Binder mutations against ferrous iron transport protein A

The target was ferrous iron transport protein A from Actinomycetes: MIPGPAPVPDAASAREREAVERILGRPLSQSWPAGALAPGSRVVVLRDPAWDGPWKIEFQGTIDAMGAPEPVQHPHAHPGELTYWVTFDAPQRDSDGCGPYRKAQIWGRYLRSEPDPEVGA

The starting design was a 92-residue minibinder: MSRREKEENVERHARAFEEVLRRRGYSPEKVERYGEKLRRALRRAYRGRVEEIKLHVDEDIVAIYFVYKSGAVAWPDYPFEAVDEFVEDISQ

The two are predicted to dock like this:
């Protein structure tokens, strides 16, 4: 598959970014770290019992270009851990029924990259 | 956050949501019903794994930012045109 021209930024994605930036009170990074999963990459959100995280199952999503991955500011994060914006294939609820969620920030150690079943779209 | 702070957060977000619904012309009955459904959903989140909720609501978008005790962060969002779907979904 030969990549085509770069996609034009989606207006819906820009609107989503602006909303998140208002909630956070700061701009999201647009500087994509070297070696990080690329936007559009297919991923599985992993279930990790030691994470005490929200998900009971593993499920698929896509790395979202709304914001570049950023360092995790959390006592449980490993040094250099990145958190990614991930858009879910289907809405997900946590194990307590909270949600549904269509998008989340997910730490890189809880993501496994997956080949796209089709080459290109 | 303490139990008291969480309840103040829920009420603050629900009132902001209700105010936007009023500006968009929703009937007082629907504003009250939707506000109560949101309060219930946010209280349920706080009884579970969620440590902090940040809500942004305006005439264009409803966006929620949930911070989990484990450090995971989840974000559902809806364009305001889908606010009925949003309320239905959080009421499940």
């Amino acid at each position: 598959m030969i990549p085509g021209p770069a996609p034009v930024p989606d207006a819906a994605s820009a609107r989503e970014r602006e909303a998140v930036e208002r909630i956070l009170g700061r701009p999201l990074s647009q500087s994509w770290p070297a070696g990080a999963l690329a936007p559009g990459s297919r991923v599985v959100v992993l279930r990790d019992p030691a994470w005490d995280g929200p998900w009971k199952i593993e499920f698929q999503g896509t790395i979202d270009a709304m914001g570049a991955p950023e360092p995790v500011q959390h006592p449980h994060a490993h040094p250099g851990e990145l958190t990614y914006w991930v858009t879910f294939d289907a809405p997900q609820r946590d194990s307590d029924g909270c949600g549904p969620y269509r998008k989340a920030q997910i730490w890189g150690r809880y993501l496994r990259s997956e080949p796209d079943p089709e080459v290109g779209a | 956050m303490s139990r008291r702070e969480k309840e103040e957060n829920v009420e603050r977000h629900a009132r902001a949501f209700e105010e936007v619904l009023r500006r968009r012309g929703y009937s007082p009955e629907k504003v009250e019903r939707y506000g109560e459904k949101l309060r219930r959903a946010l209280r349920r989140a706080y009884r579970g794994r969620v440590e902090e909720i940040k809500l942004h609501v305006d005439e264009d978008i409803v966006a929620i930012y949930f911070v989990y005790k484990s450090g995971a962060v989840a974000w559902p969002d809806y364009p305001f045109e889908a606010v009925d779907e949003f309320v239905e979904d959080i009421s499940q």

Every structure and outcome described here was predicted by a model, and none was measured in an experiment.

The first candidate, D77S, far outperformed the starting design in silico. Asp77, on the binder's third strand, had placed a negative charge beside the target's negative Glu16. Serine kept that contact without the charge, so relief of repulsion was the likely explanation. This candidate became the working design.

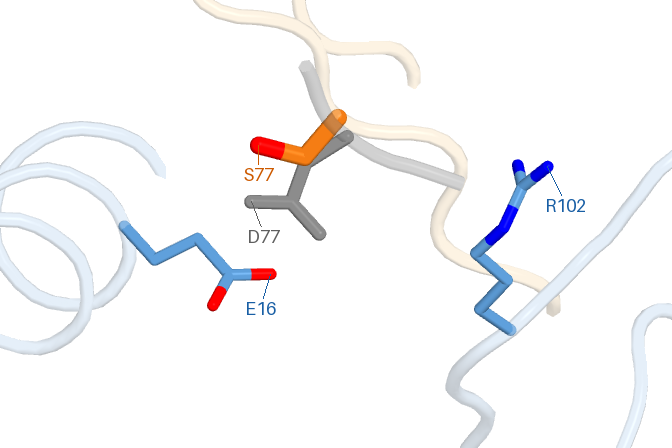
D77S beside target Glu16 and Arg102, with the old side chain in gray, the new one in orange and target residues in blue. These views use one predicted model apiece and draw its polar contacts as dashes; a bond that most other predictions lack is treated as absent in the text.

A74F ranked far lower than the working design. On the third strand, alanine had rested against target Tyr101, whereas phenylalanine also reached target Pro54, Trp55 and Ala104. Contacts elsewhere disappeared, including that between binder Ala72 and target Pro54, suggesting that the ring was too bulky and displaced its surroundings.

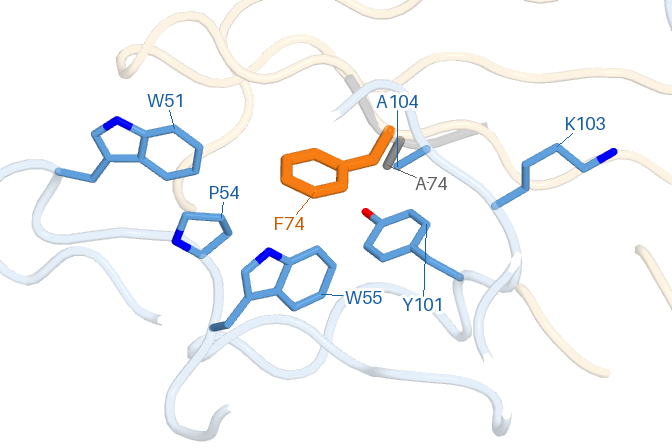
A74F among target Pro54, Trp55, Tyr101 and Ala104.

K69A with W75Y was predicted to bind much more weakly. Binder loop position 69 kept its backbone hydrogen bond to target His74. On the third strand, tyrosine lost tryptophan's contacts with target Ala19 and Ile23, along with hydrogen bonds to target Glu16 and the Lys103 backbone. That made the smaller ring the likelier cause, although neither mutation was tested alone.

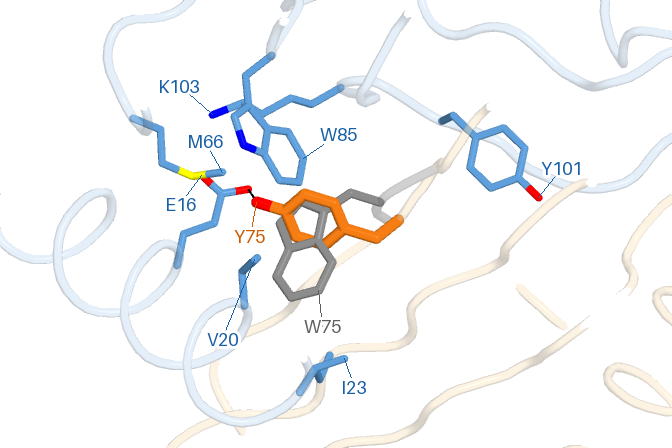
W75Y with target Glu16, Val20, Ile23, Trp85 and Lys103.

The combination of K54W, W75Q and D89W underperformed heavily in silico. It altered the binder's first strand at target Ile23, its third strand at the hydrophobic patch around target Trp85, and its third helix at target Pro100. The model could not place this binder reliably, so there were no new contacts to interpret.

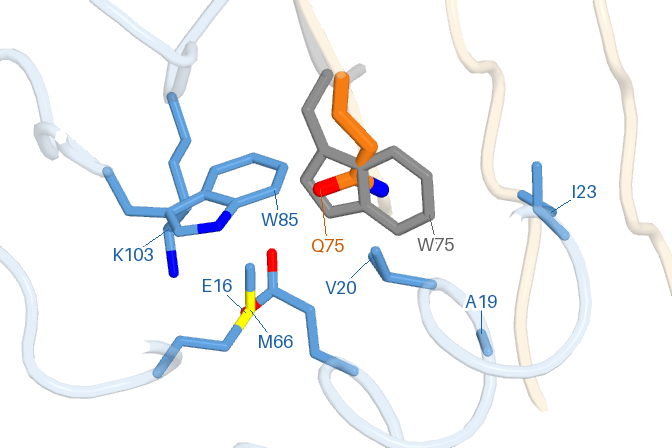
W75Q with target Val20, Ile23, Trp85 and Lys103.

Together, G48H, R49N and W75F were predicted to destabilize the complex greatly. In a binder loop, His48 leaned on target Asp96, but neutral Asn49 gave up arginine's salt bridges to target Asp52 and Asp96. Binder Phe75 retained the backbone pairing with target Lys103 while losing target Ala19, Ile23 and the hydrogen bond to Glu16. Either set of losses could have mattered.

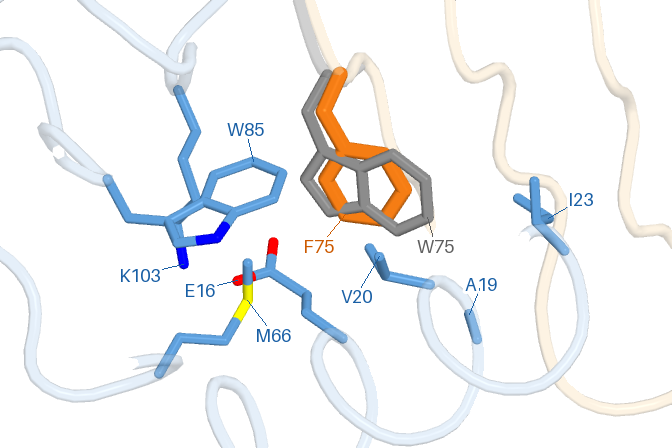
W75F with target Glu16, Ala19, Ile23, Trp85 and Lys103.

A candidate carrying D60G, Y65K and K69T ranked higher. In the binder's loops, Gly60 lost a backbone hydrogen bond to target Arg15, and Thr69 kept the one to target His74. On the second strand, Tyr65 had touched target Ile23, Leu24 and Trp85 and hydrogen-bonded to Gln105; lysine retained only Ile23. Binder Trp75 took over the Leu24 contact and the Gln105 bond, releasing target Glu16. Removing the tyrosine may have let the tryptophan settle better, though no mutation was isolated. All three entered the working design.

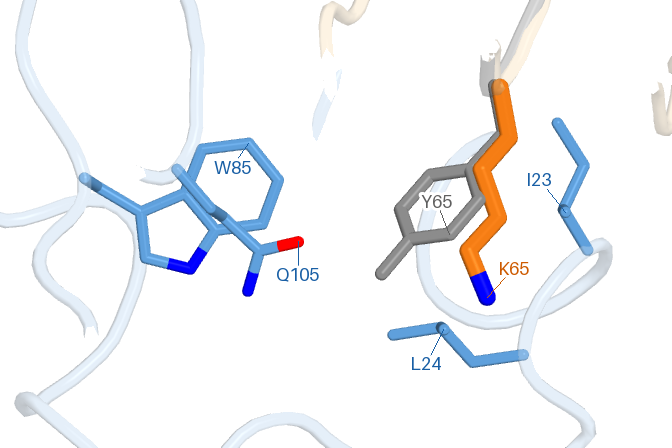
Y65K with target Ile23, Leu24, Trp85 and Gln105.

Much weaker binding was predicted for A63I with W75K. Binder Ala63, on the second strand, had only grazed the target, while binder Trp75 had nestled against target Val20, Ile23, Leu24 and Trp85. A charged lysine would plausibly suit that greasy patch poorly, but the modelled arrangement was too uncertain to show what either mutation did.

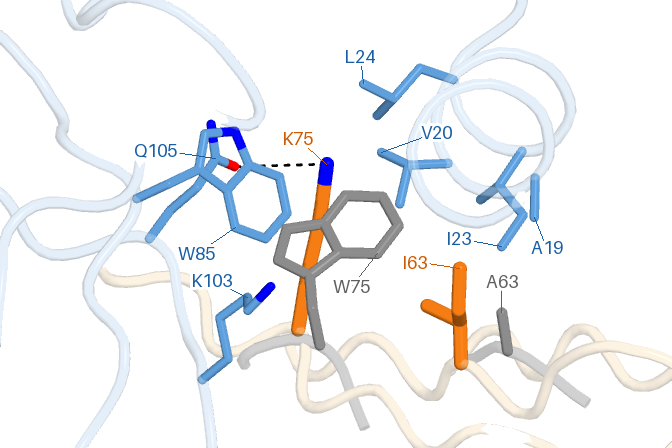
W75K and A63I with target Ala19, Val20, Ile23, Leu24 and Trp85.

K54I with P76I was predicted to bind more tightly. Binder Ile54 met target Ile23 as lysine had, now pairing two hydrophobic side chains. On the third strand, Ile76 kept proline's contact with target Tyr101 and added target Gly99, while binder His56 gained a hydrogen bond to target Arg22. Better nonpolar packing at either site may have helped, and both mutations were carried into the working design.

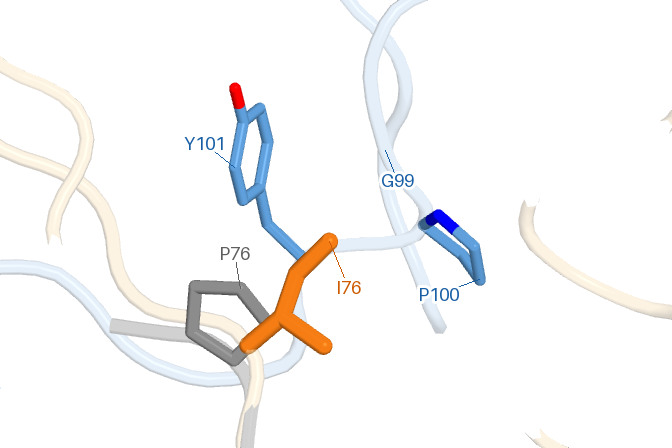
P76I beside target Gly99, Pro100 and Tyr101.

I54V ranked about level with the new working design and was not adopted. The shorter valine still touched target Ile23, apparently well enough. Binder His56 lost its hydrogen bond to target Arg22 at no evident cost.

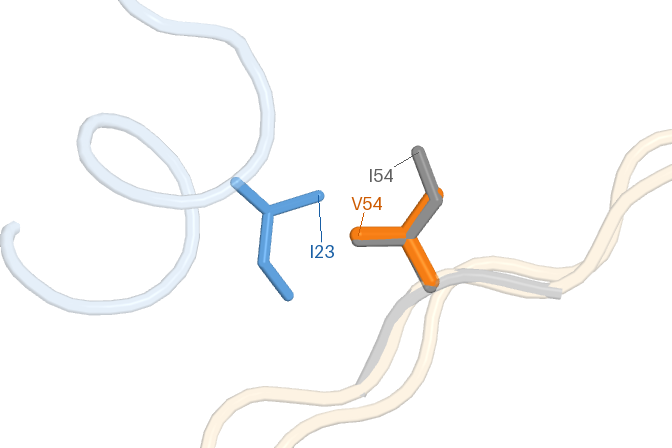
I54V beside target Ile23.

A63F underperformed by a wide margin in silico. Where alanine had just brushed target Ala19 and Ile23, phenylalanine pressed against both, as well as Glu16 and Val20. Binder Lys65 lost target Leu24, and binder Glu81 lost its salt bridge to target Arg15. The ring probably crowded a narrow gap between the second strand and the target helix.

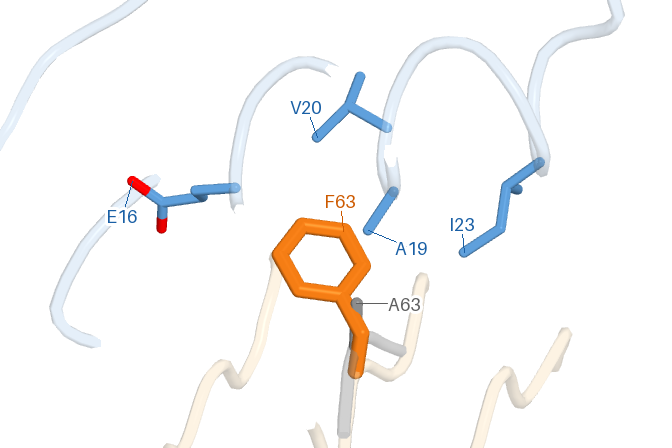
A63F against target Glu16, Ala19, Val20 and Ile23.

Combining R49K, A74G and D89N left predicted binding essentially unchanged. Binder Lys49 preserved most of arginine's interactions, including the salt bridge to target Asp52, but lost the one to Asp96. Binder Gly74 gave up close contact with target Trp55 and Tyr101, and binder Asn89 behaved like aspartate. The set seemed tolerable but was not kept.

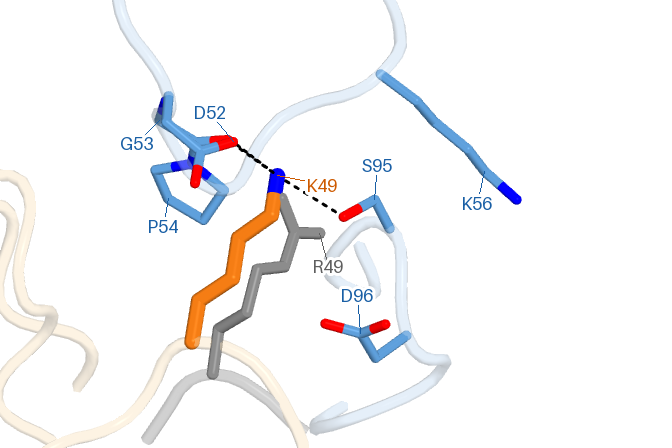
R49K with target Asp52, Gly53, Ser95 and Asp96.

The candidate with F66M, S70Q and W75T ranked far lower. Binder Met66, on the second strand, still met target Tyr101, and loop residue Gln70 shifted a backbone hydrogen bond from target Trp51 to His74. Binder Thr75 kept its backbone pairing and touched target Trp85, but no longer reached Val20, Ile23, Leu24 or Gln105. Uncovering that patch was the likeliest cause, though the other mutations could have contributed.

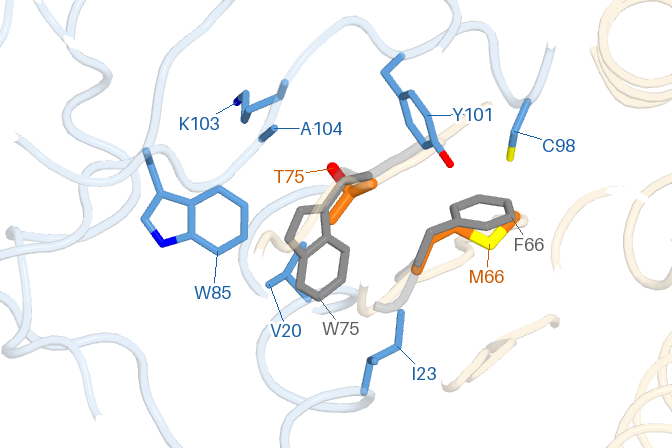
W75T and F66M with target Val20, Ile23, Trp85 and Tyr101.

I64K with Q92D was predicted to destabilize the complex severely. Binder Ile64, on the second strand, had only skimmed target Ile23, and the terminal Gln92 had lain against target Arg93. Neither replacement held a steady contact, and binder Ile54 and Lys65 both lost target Ile23. Putting a charge at position 64 may have disturbed the binder's own sheet, but the contacts could not establish that.

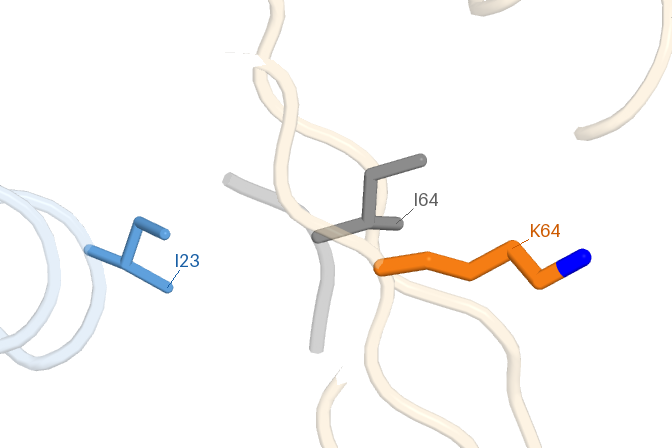
I64K near target Ile23.

D89Q made little difference to the ranking. On the binder's third helix, glutamine kept both the contact with target Pro100 and the backbone hydrogen bond to target Arg93, neither of which appeared to need a negative charge.

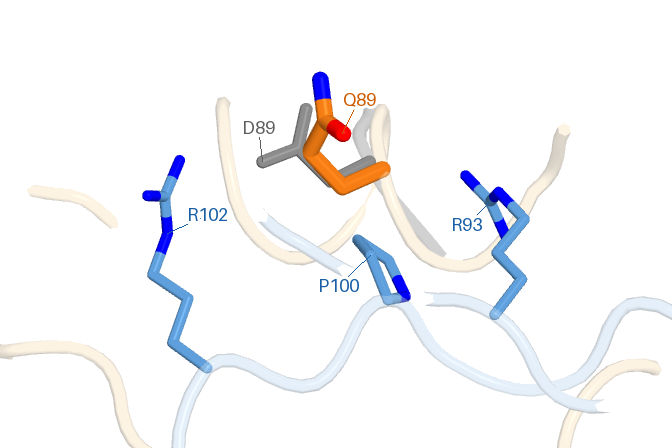
D89Q with target Arg93, Pro100 and Arg102.

A63V performed on a par with the working design in silico. Valine made fuller contact than alanine with target Ala19 and Ile23, while binder Glu81 lost its salt bridge to target Arg15. The gap seemed to admit a small branched side chain, unlike phenylalanine, without any net benefit.

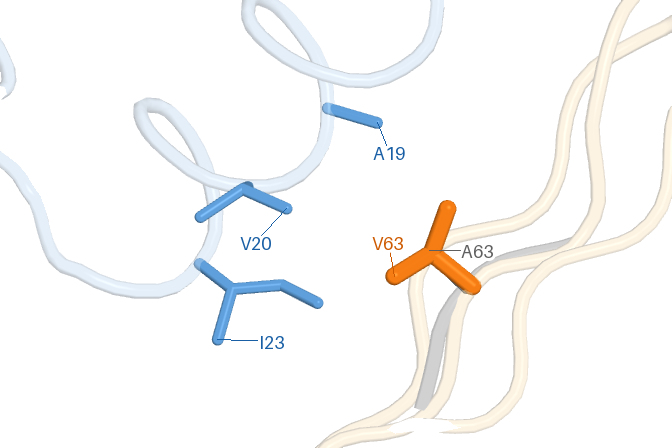
A63V against target Ala19, Val20 and Ile23.

A45V, G48N and S70F together were predicted to bind more weakly. Each added contact: Val45, on the binder's second helix, with target Cys98; binder Asn48 with target Asp96; and binder Phe70 with target Gly53 and Pro54. However, position 70 lost its backbone hydrogen bond to target Trp51, and binder Ala72 and Ala74 parted from target Trp51 and Trp55, respectively. The combined bulk may have nudged the third strand out of place.

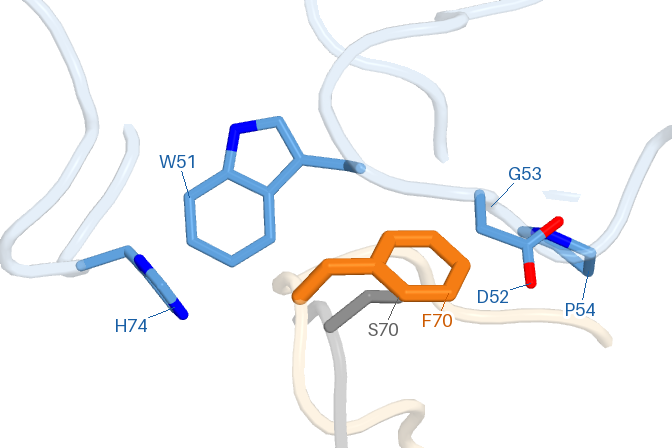
S70F with target Trp51, Gly53 and Pro54.

With H56Y, the predicted stability of the complex stayed about the same. On the first strand, tyrosine covered target Ala19, Arg22 and Ile23 as histidine had, but without the hydrogen bond to Arg22. Ring packing therefore seemed sufficient here.

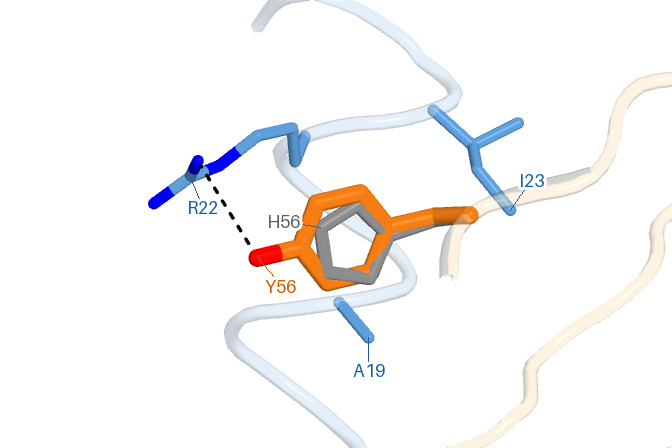
H56Y against target Ala19, Arg22 and Ile23.

D89L ranked roughly alongside the working design. Leucine preserved the interactions with target Arg93 and Pro100, and binder Gln92 gained a hydrogen bond to that arginine. As with glutamine and asparagine, side-chain identity appeared to matter little.

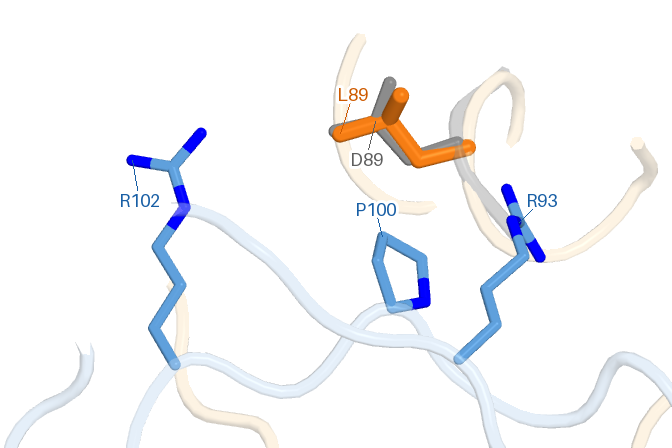
D89L with target Arg93, Pro100 and Arg102.

R49H was predicted to bind about as tightly as the working design. Arginine's salt bridges to target Asp52 and Asp96 and hydrogen bonds to Gly53 and Ser95 gave way to just a hydrogen bond to Asp96. The contacts did not explain why this cost so little.

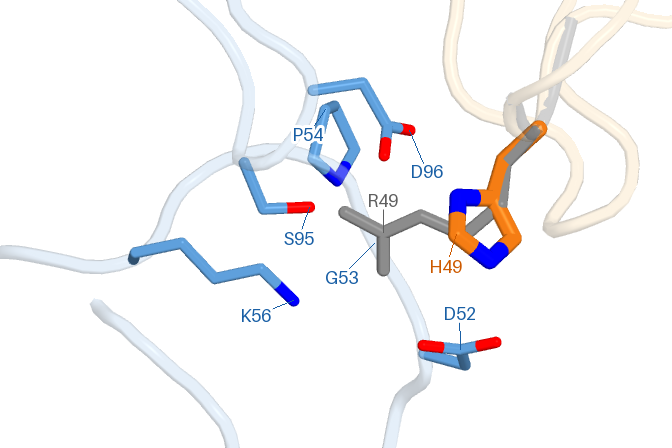
R49H with target Asp52, Gly53, Ser95 and Asp96.

The best design overall carried K54I, D60G, Y65K, K69T, P76I and D77S, had a confidently predicted interface, and ranked far higher than the start: MSRREKEENVERHARAFEEVLRRRGYSPEKVERYGEKLRRALRRAYRGRVEEIILHVDEGIVAIKFVYTSGAVAWISYPFEAVDEFVEDISQ

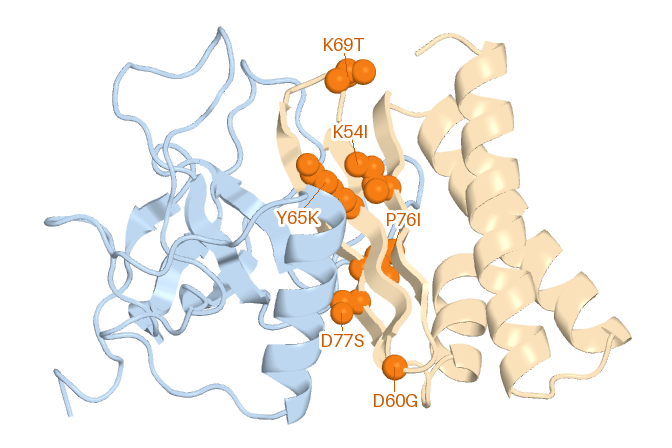
The whole final complex, with the target in pale blue, the binder in pale orange and side chains that differ from the start as orange spheres.

The predictions favored a binder whose third strand paired with the target backbone, binder Val73 with target Gln105 and binder Trp75 with target Lys103. That tryptophan also covered target Val20, Ile23, Leu24 and Trp85, and every candidate replacing it ranked far lower, although each carried other mutations. Around it, the favored binder offered the target helix an aliphatic side chain at position 54 and a ring at 56, with Lys65 and Ile76 supported only as parts of combinations. Binder Phe66 and Tyr68 lay against target Tyr101, but their individual importance went untested.

The predictions also favored small side chains at binder positions 63 and 74, and neutral serine at 77, while positions 49 and 89 tolerated some variation. The clearest things to avoid were a negative charge at binder position 77 beside target Glu16, and large rings at 63 or 74, which added local contacts at the expense of others.